# Reading a Nanobody Interface on a RelE Family Toxin

The most distinctive residue of this site is a tryptophan displayed on a target helix: a broad aromatic surface with greasy neighbours and several positive charges close by. The target is a type II toxin-antitoxin system RelE family toxin from Desulfonatronovibrionaceae, and the binder is a nanobody. Every structure and every outcome here is computed; none has been tested at the bench.

Target sequence: MSLASWKIRFDRHAKKELLSLDRQGQADIWSYLLNRIAPAEDPRIYGDPLRKDLAGFWKYRVGSYRIIVEIRDQELVVLVVRVGNRKNVYGGH

Starting nanobody: QVQLVESGGGLVQAGGSLRLSCAASGFEGDYLVYWWYRQAPGKEREWVAAIVYDDGNTWYADSVKGRFTISRDNAKNTVYLQMNSLKPEDTAVYYCNVVKFDSDNWIEQYWGQGTQVTVSA

Predicted complex (target, then binder):
């Protein structure tokens, strides 16, 4: 079985969140998504499942930042739905 | 038409220096991130340096920190990798890569054809 790279897409809100971060935050999140998540055999191994209102989503920790994703196995897609520091991501923004 | 062309590879003795260039054409869009990757025979391709084109922010793999420097020349639409204190283990084909968003917010990647760097003992 050939190894497939996961395709990454940003929800429009998450793209705005990424672009609003300082330069280091954007670089850290790009590096994490492209070099850790996209080439992973199973991107879930790097993250934690979320509960309650966000059940069915996963989070990744990148320093003080969090990335919230939906993982779609049939399409081999990681959809980024939120990006931000841990306070803002959990605060329901 | 999108194109990336690497140049500047060659043969050098350990301790020497090389400067790689990546000339880009045909790119439009926001938040272009240029990467240098390398791949030695029989090994996985690995990233070594990156630069955010618009603001010049950079980062490096631990194996090259302090020895390699990525930079840009916006007037020439070119990204450089200055490689100093080269070691035999730096021997690889070096690839330029660009990452961007498309119109549907998918991440797209583009690769050059690579340039060979060989470091002799």
């Amino acid at each position: 079985m050939s190894l497939a790279s996961w395709k990454i897409r940003f929800d429009r809100h998450a793209k705005k969140e990424l672009l609003s971060l300082d330069r280091q935050g954007q670089a850290d999140i790009w590096s994490y998504l492209l070099n850790r998540i996209a080439p992973a055999e199973d991107p879930r191994i790097y993250g934690d499942p979320l509960r309650k209102d966000l059940a069915g989503f996963w989070k990744y920790r990148v320093g003080s930042y969090r990335i919230i994703v939906e993982i779609r196995d049939q399409e081999l897609v990681v959809l980024v739905v939120r990006v931000g520091n841990r306070k803002n991501v959990y605060g329901g923004h | 038409q999108v194109q990336l062309v690497e140049s500047g590879g060659g043969l050098v003795q350990a301790g020497g220096s090389l400067r790689l260039s990546c000339a880009a054409s045909g790119f439009e869009g926001d938040y272009l991130v240029y990467w240098w990757y390398r791949q030695a025979p029989g090994k996985e391709r690995e990233w070594v340096a990156a630069i955010v084109y618009d603001d010049g922010n950079t980062w490096y793999a631990d194996s090259v920190k302090g020895r390699f420097t990525i930079s840009r020349d916006n007037a020439k639409n070119t990204v450089y990798l200055q490689m100093n204190s080269l070691k035999p283990e730096d021997t690889a084909v070096y690839y330029c890569n660009v990452v961007k968003f498309d119109s549907d917010n998918w991440i797209e990647q583009y690769w050059g054809q690579g340039t060979q760097v060989t470091v002799s003992a």

The tryptophan is W30 of the target. Around it lie L34 on the helices and I8 and F10 on the strands, with K15, R23 and R9 supplying positive charge. In the starting model, binder CDR3 residues V99, F101 and I107 pack on W30, while D55 in CDR2 forms a salt bridge with R23. Binder residues are numbered sequentially along the chain. The starting nanobody is the first reference, and each variant is compared with the reference of the moment.

## W35L, D55Q, W59L and N105L

Problem: Four substitutions arrive together: W35L in CDR1, D55Q and W59L in CDR2, and N105L in CDR3. Is this variant predicted to strengthen or weaken binding to the target?

Solution: Predicted to weaken it, so the reference stays. In the reference, W35 packs on target S31 and L34, W59 on A27, and D55 pairs with R23. N105 packs on F10, shares a backbone hydrogen bond with it, and hydrogen-bonds to K15. The new side chains have no reliable modelled position. One likely cost is the charge lost with D55Q, since neutral glutamine cannot form a salt bridge with R23, but four changes are mixed here.

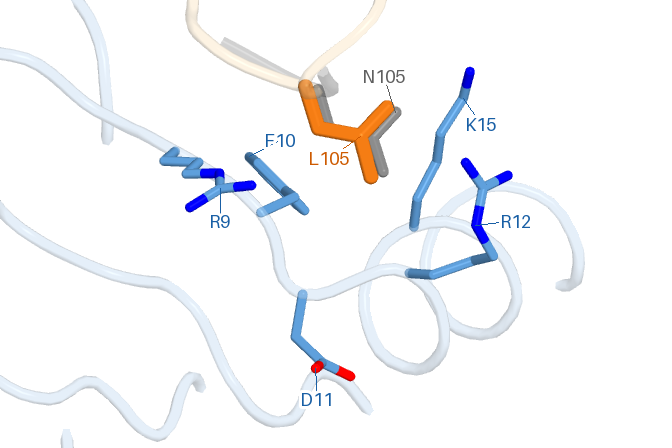
Close-up of N105L near target R9, F10 and K15, with the old side chain gray, the new one orange and the target's residues blue. Dashes in these pictures mark polar contacts in a single prediction; the discussion ignores those that don't recur across predictions.

## D30S and N105L

Problem: D30S in CDR1 joins N105L in CDR3. Would the binder be expected to bind better or worse after these substitutions?

Solution: Worse, by prediction, and the reference is unchanged. D30 has no steady contact with the target to lose. N105 has its contacts with F10 and K15, and leucine's nonpolar side chain cannot keep the hydrogen bond to K15. The variant's pose is too uncertain to show whether that loss, or D30S, accounts for the result.

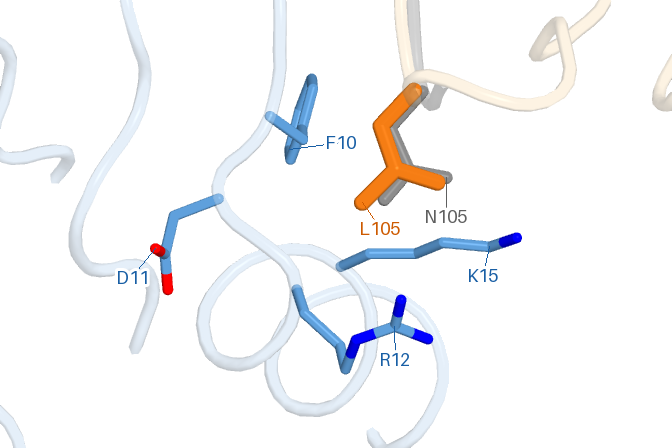
Close-up of N105L with target F10, D11, R12 and K15.

## D30V, V99I, N105F and I107V

Problem: D30V sits in CDR1; V99I, N105F and I107V sit in CDR3. How is this variant predicted to fare against the target compared with the reference?

Solution: It is predicted to fare worse, and nothing is carried forward. V99 packs on W30 and L34, and I107 packs on I8, F10, W30 and L34 while sharing a backbone hydrogen bond with I8. V99I and I107V are mild, greasy-for-greasy changes; N105F is more drastic, trading a polar side chain for a large aromatic one. With no dependable pose for the variant, the contacts cannot say which matters.

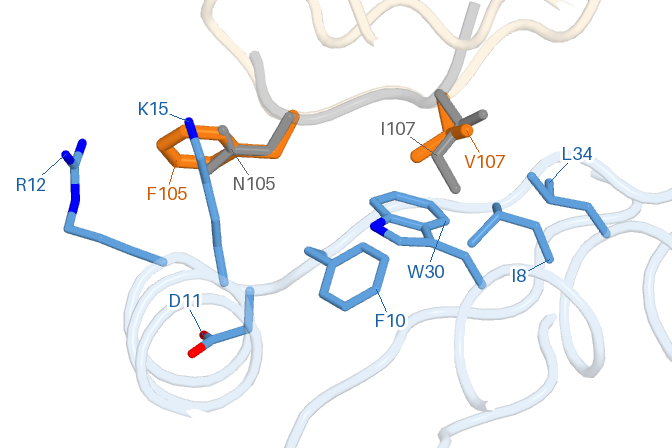
Close-up of N105F and I107V among target residues including I8, F10, K15 and W30.

## D55N and I107F

Problem: D55N in CDR2 removes a negative charge, and I107F in CDR3 puts an aromatic ring in place of a branched aliphatic chain. Do these substitutions make this a better binder, as predicted?

Solution: No, a much worse one by prediction; the reference stands. D55 holds R23 through a salt bridge, and I107 sits among I8, F10, W30 and L34. Asparagine resembles aspartate in size but is neutral, so losing the attraction to R23 is a plausible part of the cost. I107F may contribute too, and the model does not place either new side chain with confidence.

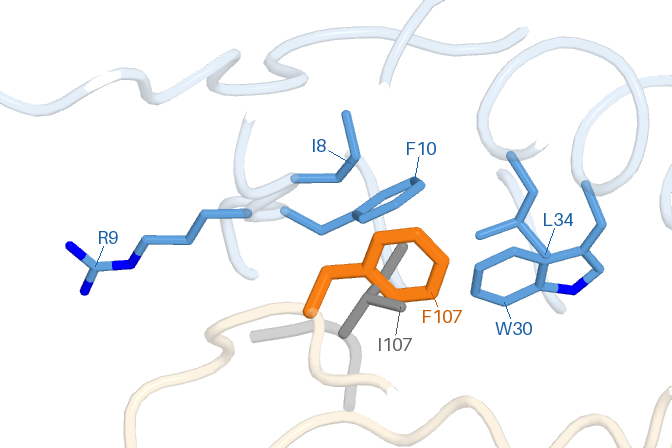
Close-up of I107F with target I8, R9, F10, W30 and L34.

## D30Y and Y31Q

Problem: Two neighbours in CDR1 change, D30Y and Y31Q. Is the variant predicted to strengthen or weaken binding to the target?

Solution: Predicted to weaken it, and the reference is kept. D30 makes no steady contact, whereas Y31 packs on L19, a greasy helix residue of the target. Glutamine is polar and lacks the aromatic ring, so it probably suits L19 less well. That is an inference, because the new pose is unreliable and D30Y changes alongside.

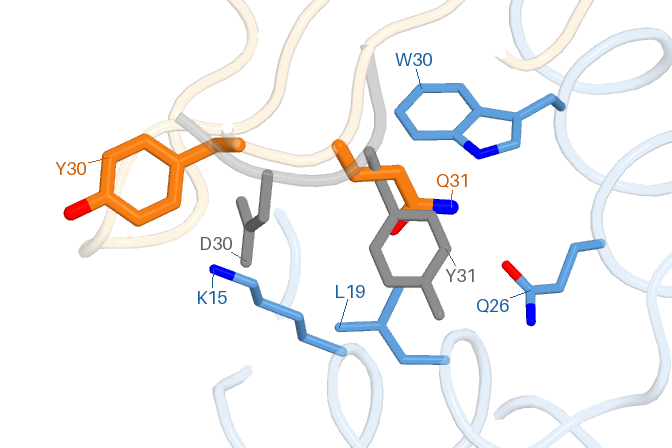
Close-up of D30Y and Y31Q, the variant laid onto the earlier design's pose, with target K15, L19, Q26 and W30.

## D30S, F101K, D104S and I107L

Problem: D30S lies in CDR1, while F101K, D104S and I107L lie in CDR3. Would the binder be expected to bind better or worse?

Solution: Much worse, by prediction, so the reference holds. F101 packs on F10, K15, L18 and W30; D104 gives a backbone hydrogen bond to R9; I107 fills its greasy surroundings. F101K brings a positive charge towards K15, which is also positive, and repulsion is a reasonable suspicion. The four changes are not separated, and the modelled pose is not firm enough to check.

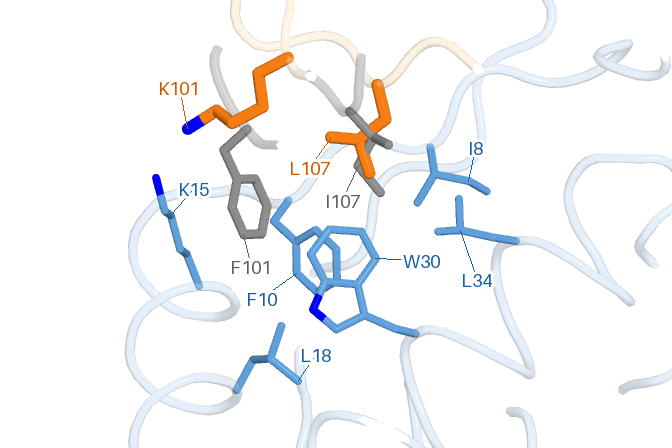
Close-up of F101K and I107L with target residues including F10, K15, L18 and W30.

## V33G and N105R

Problem: V33G strips a CDR1 side chain back to hydrogen, and N105R gives CDR3 a long, positively charged one. How is the variant predicted to fare compared with the reference?

Solution: It is predicted to fare far worse, and neither substitution is kept. V33 only grazes W30, so glycine gives up little that is visible. N105 reaches K15 as well as F10, and an arginine there probably meets unwelcome like charge. The variant has no trustworthy pose, so the share owed to each substitution stays open.

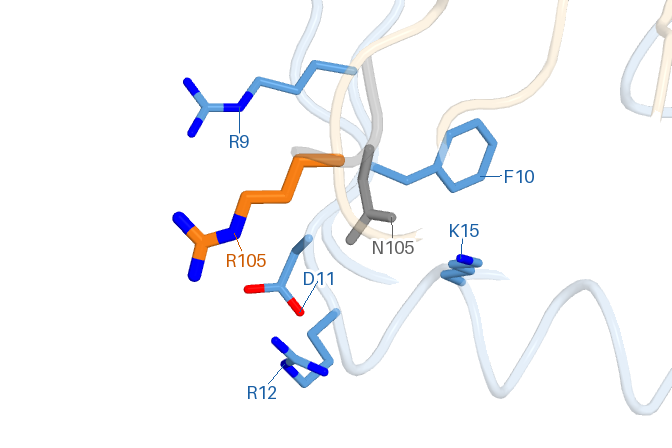
Close-up of N105R with target R9, F10, D11, R12 and K15.

## V33I and D104L

Problem: V33I lengthens an aliphatic side chain in CDR1, and D104L replaces an acid with a greasy residue in CDR3. Do these substitutions make a better binder, as predicted?

Solution: Yes, a better one by prediction, and both are carried into the new reference. V33 merely grazes W30, but I33 packs on it. The backbone hydrogen bond from position 104 to R9 survives, as it can when only the side chain changes. Fuller nonpolar contact with W30 may explain the gain, though D104L could also contribute.

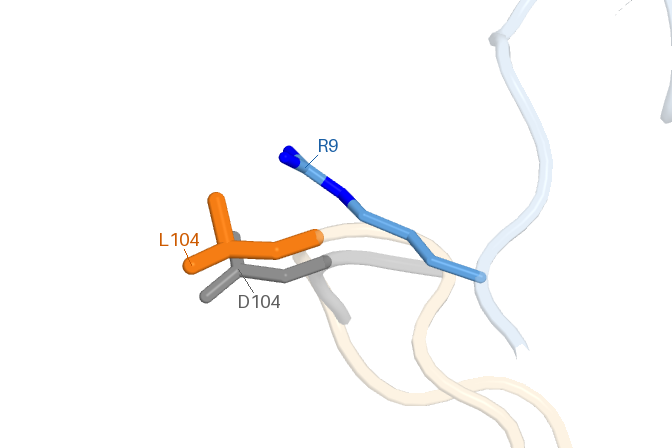
Close-up of D104L with target R9.

## Y31F and L104F

Problem: Y31F removes a hydroxyl group in CDR1, and L104F swaps aliphatic for aromatic in CDR3. Is the variant predicted to strengthen or weaken binding to the target?

Solution: Predicted to weaken it; the reference, with I33 and L104, remains. Y31 packs on L19, but F31 has no steady target contact. F104 keeps the backbone hydrogen bond to R9. Elsewhere, N57 stops packing on R23. The lost packing fits the weaker prediction, but the pair does not reveal which substitution causes it.

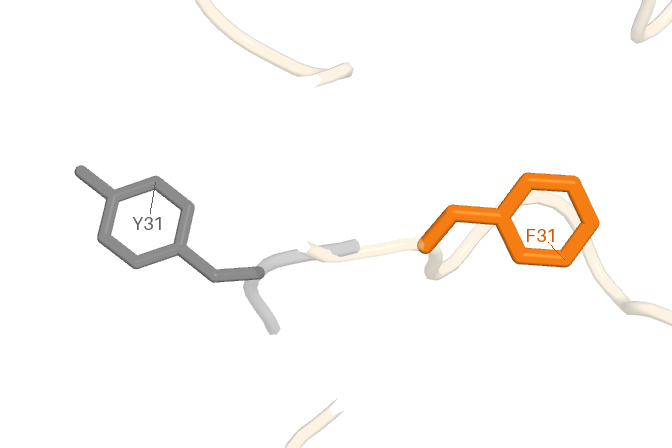
Close-up of Y31F, the old binder laid onto the new pose, with no target residue close enough to be drawn.

## V99T, F101L, N105G and W106I

Problem: Four CDR3 residues change: V99T adds polarity, while F101L, N105G and W106I all reduce size. Would the binder be expected to bind better or worse?

Solution: Much better, by prediction, and all four join the reference. T99 still packs on L34 but leaves W30. L101 keeps K15 and W30 but drops F10. G105 retains the backbone hydrogen bond with F10, without the side-chain bond to K15. I106 only brushes R9, where W106 packed on K7, I8, R9 and V77. Backbone hydrogen bonds from L104 to R9 and between I107 and I8 disappear, while W59 gains packing on W30 and D102 a backbone hydrogen bond to K15. On balance, these contacts do not explain so large a predicted gain.

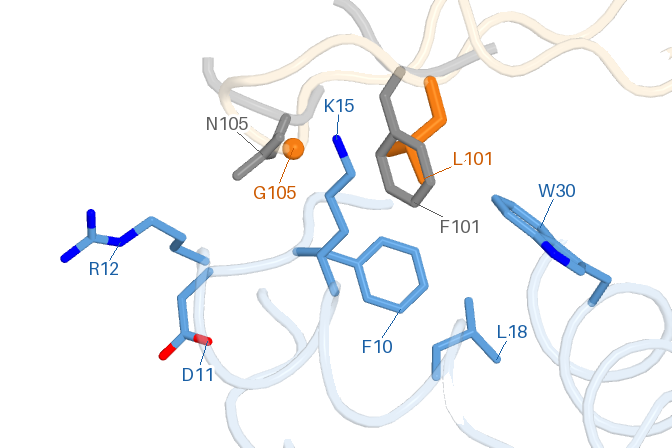
Close-up of F101L and N105G with target residues including F10, K15, L18 and W30.

## L101P and I107Y

Problem: In CDR3, L101P introduces a rigid proline and I107Y a large aromatic residue with a hydroxyl. How is this variant predicted to fare compared with the reference?

Solution: It is predicted to fare far worse, so the reference is retained. P101 loses the packing on K15 and W30. Y107 gains a backbone hydrogen bond with I8 and a hydrogen bond to K15, and keeps F10 and W30, but no longer packs on I8. The whole pose shifts: the backbone hydrogen bonds from D55 and G56 to R23 vanish, as does the N57 side chain's bond to the backbone of R23. New packing by W47 on S31 and I106 on K7 apparently does not compensate.

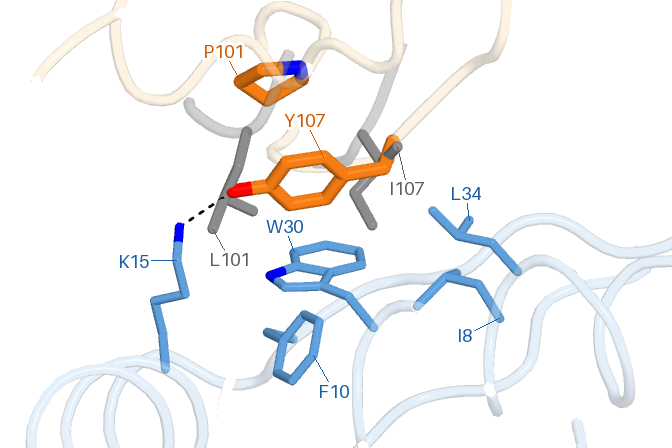
Close-up of L101P and I107Y with target I8, F10, K15, W30 and L34.

## N57R and G105K

Problem: N57R in CDR2 and G105K in CDR3 each add a positive charge. Do they make this a better binder, as predicted?

Solution: No, a far worse one by prediction, and neither is adopted. N57 packs on R23 and hydrogen-bonds to its backbone; G105 shares a backbone hydrogen bond with F10. Arginine at position 57 probably suffers from like charge beside R23. The new pose is uncertain, and G105K may be equally to blame.

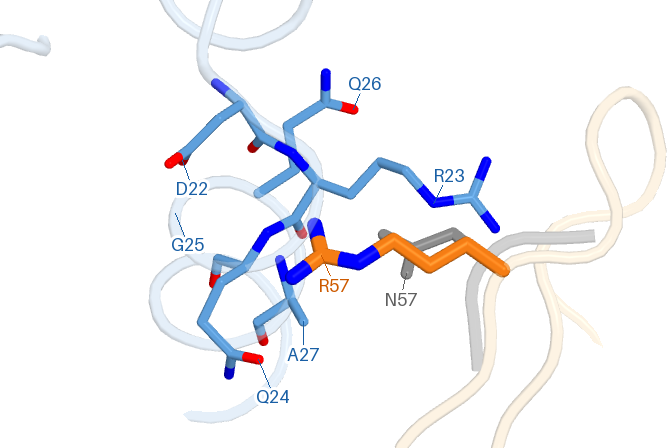
Close-up of N57R, the variant laid onto the earlier design's pose, with target residues including R23, Q24 and A27.

## G56S, N57R, L101I and S103G

Problem: G56S and N57R fall in CDR2, L101I and S103G in CDR3. Is the variant predicted to strengthen or weaken binding to the target?

Solution: Predicted to weaken it greatly; the reference does not move. G56 gives a backbone hydrogen bond to R23, L101 packs on K15 and W30, and S103 scarcely meets K15. N57R again sets positive charge near R23, a likely penalty. No reliable pose shows what L101I or the other substitutions add.

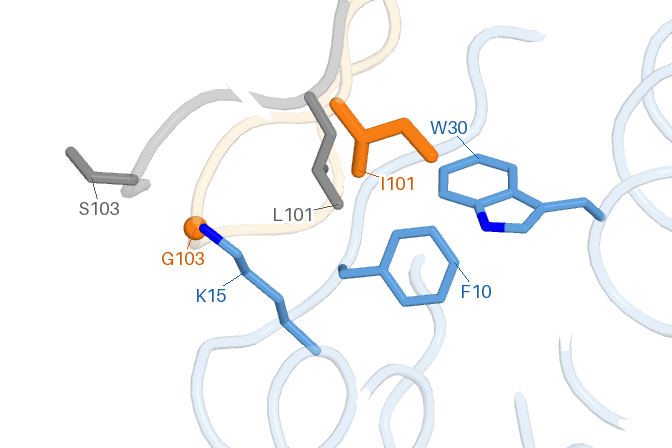
Close-up of L101I and S103G, the variant laid onto the earlier design's pose, with target F10, K15 and W30.

## L104P and I107R

Problem: Both substitutions are in CDR3: L104P brings in proline, and I107R replaces a greasy side chain with a charged one. Would the binder be expected to bind better or worse?

Solution: Far worse, by prediction, and the reference survives intact. L104 touches F10 only lightly, but I107 packs on I8, F10 and W30. A charged arginine is probably a poor match for those nonpolar neighbours. L104P may add to the damage, and the modelled pose cannot settle it.

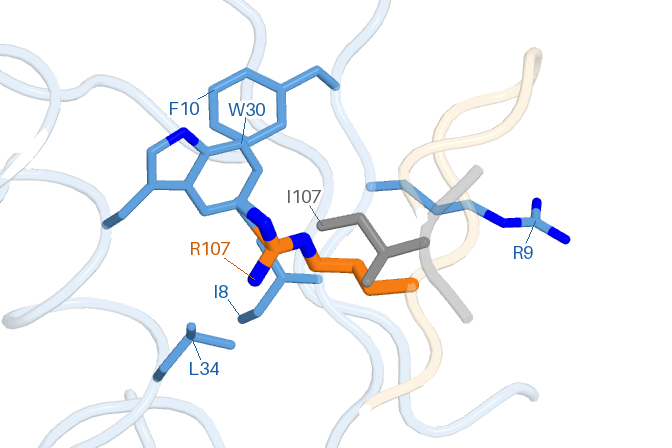
Close-up of I107R with target I8, R9, F10, W30 and L34.

## N57F and I107V

Problem: N57F puts an aromatic ring in CDR2, and I107V trims an aliphatic side chain in CDR3. How is the variant predicted to fare compared with the reference?

Solution: It is predicted to fare better, and both substitutions are carried forward. F57 packs on R23 and Q24, giving up N57's hydrogen bond to the R23 backbone. V107 keeps its packing on I8, F10 and W30. D55 regains its salt bridge with R23 and L101 packs on F10 again, while the D55 and G56 backbone hydrogen bonds to R23 and the W59 packing on W30 are lost. The broader packing by F57 may help, but the pair is not separated.

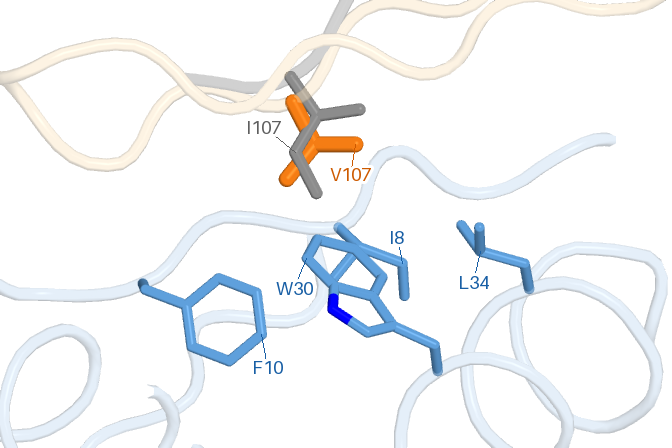
Close-up of I107V with target I8, F10, W30 and L34.

## L32K, L101F, S103D and L104E

Problem: L32K changes CDR1; L101F, S103D and L104E change CDR3, two of them adding negative charge. Do they make this a better binder, as predicted?

Solution: No, a worse one by prediction, and the reference is kept. Yet D103 forms a salt bridge with K15, and F101 keeps L101's neighbours while adding L18. E104 only skims R9 and F10, and position 32 has no steady contact before or after. These contacts look favourable, so they do not explain the result.

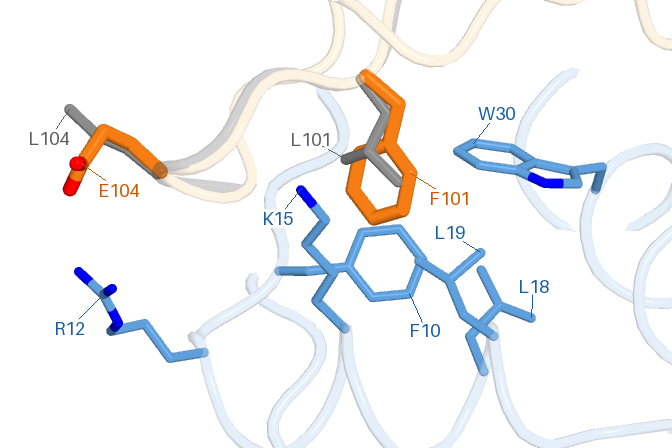
Close-up of L101F and L104E with target residues including F10, K15, L18 and W30.

## V52I and I106D

Problem: V52I enlarges a CDR2 side chain slightly, and I106D turns a greasy CDR3 residue into an acid. Is the variant predicted to strengthen or weaken binding to the target?

Solution: Neither; predicted binding stays about the same, and the reference is not replaced. I52 now packs on R23, and D106 exchanges packing on R9 for a salt bridge with it, as opposite charges allow. Y31 gains a hydrogen bond to W30, and F57 packs on A27. Extra contacts in a model need not mean stronger predicted binding.

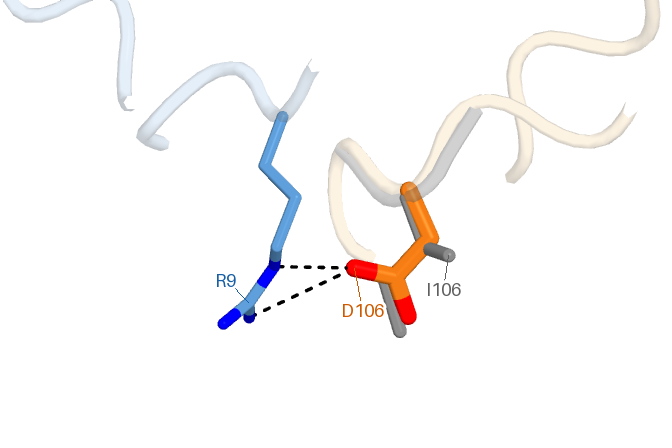
Close-up of I106D with target R9.

## T99N and L101I

Problem: Two CDR3 substitutions, T99N and L101I, make modest changes in side-chain shape. Would the binder be expected to bind better or worse?

Solution: Much worse, by prediction, so the reference stays. N99 still packs on L34. I101 keeps W30 but loses the packing L101 has on F10 and K15, a plausible source of the drop. V107 gains a backbone hydrogen bond with I8, which evidently does not rescue the prediction.

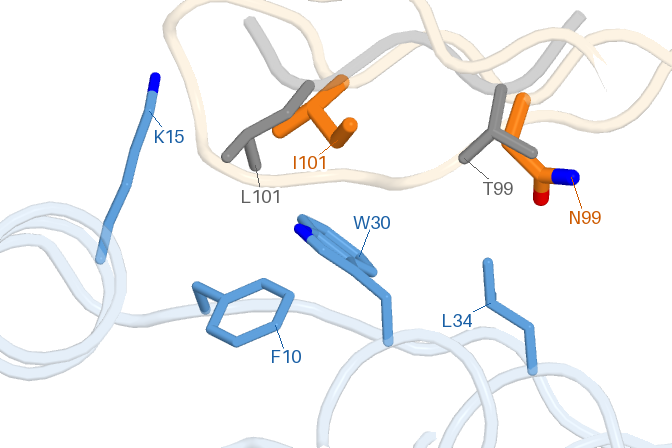
Close-up of T99N and L101I with target F10, K15, W30 and L34.

## The resulting design

The last reference is the overall best, predicted to be far better than the starting nanobody. It carries V33I, N57F, V99T, F101L, D104L, N105G, W106I and I107V.

Final nanobody: QVQLVESGGGLVQAGGSLRLSCAASGFEGDYLIYWWYRQAPGKEREWVAAIVYDDGFTWYADSVKGRFTISRDNAKNTVYLQMNSLKPEDTAVYYCNVTKLDSLGIVEQYWGQGTQVTVSA

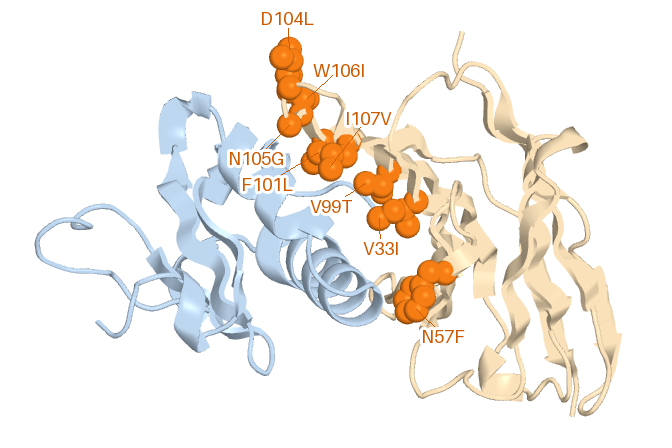
The whole final complex, with the target pale blue, the binder pale orange and the side chains that differ from the start shown as orange spheres.

## What this target wants from a binder

The predictions favor a nonpolar centre around target W30. Position 107 suits a compact aliphatic residue, isoleucine or valine; variants with phenylalanine, tyrosine, arginine or leucine there all fare worse, though never with that change alone. Leucine serves well at 101, while lysine, proline and isoleucine appear only in far weaker variants. Isoleucine at 33 adds packing on W30.

At the edges, keep the acid at 55 for R23, since both neutral replacements occur in weaker variants. Phenylalanine at 57 is favored and arginine is not. Keep tyrosine at 31, beside L19. Glycine at 105 retains the backbone hydrogen bond with F10, whereas leucine, phenylalanine, arginine and lysine there accompany losses. At 106, isoleucine and aspartate look interchangeable, at least when V52I comes too.

Above all, avoid adding positive charge near K15 and R23. Treat the rest with care: most substitutions are tested in company, so their separate effects remain unknown, and a longer list of modelled contacts does not guarantee a better prediction.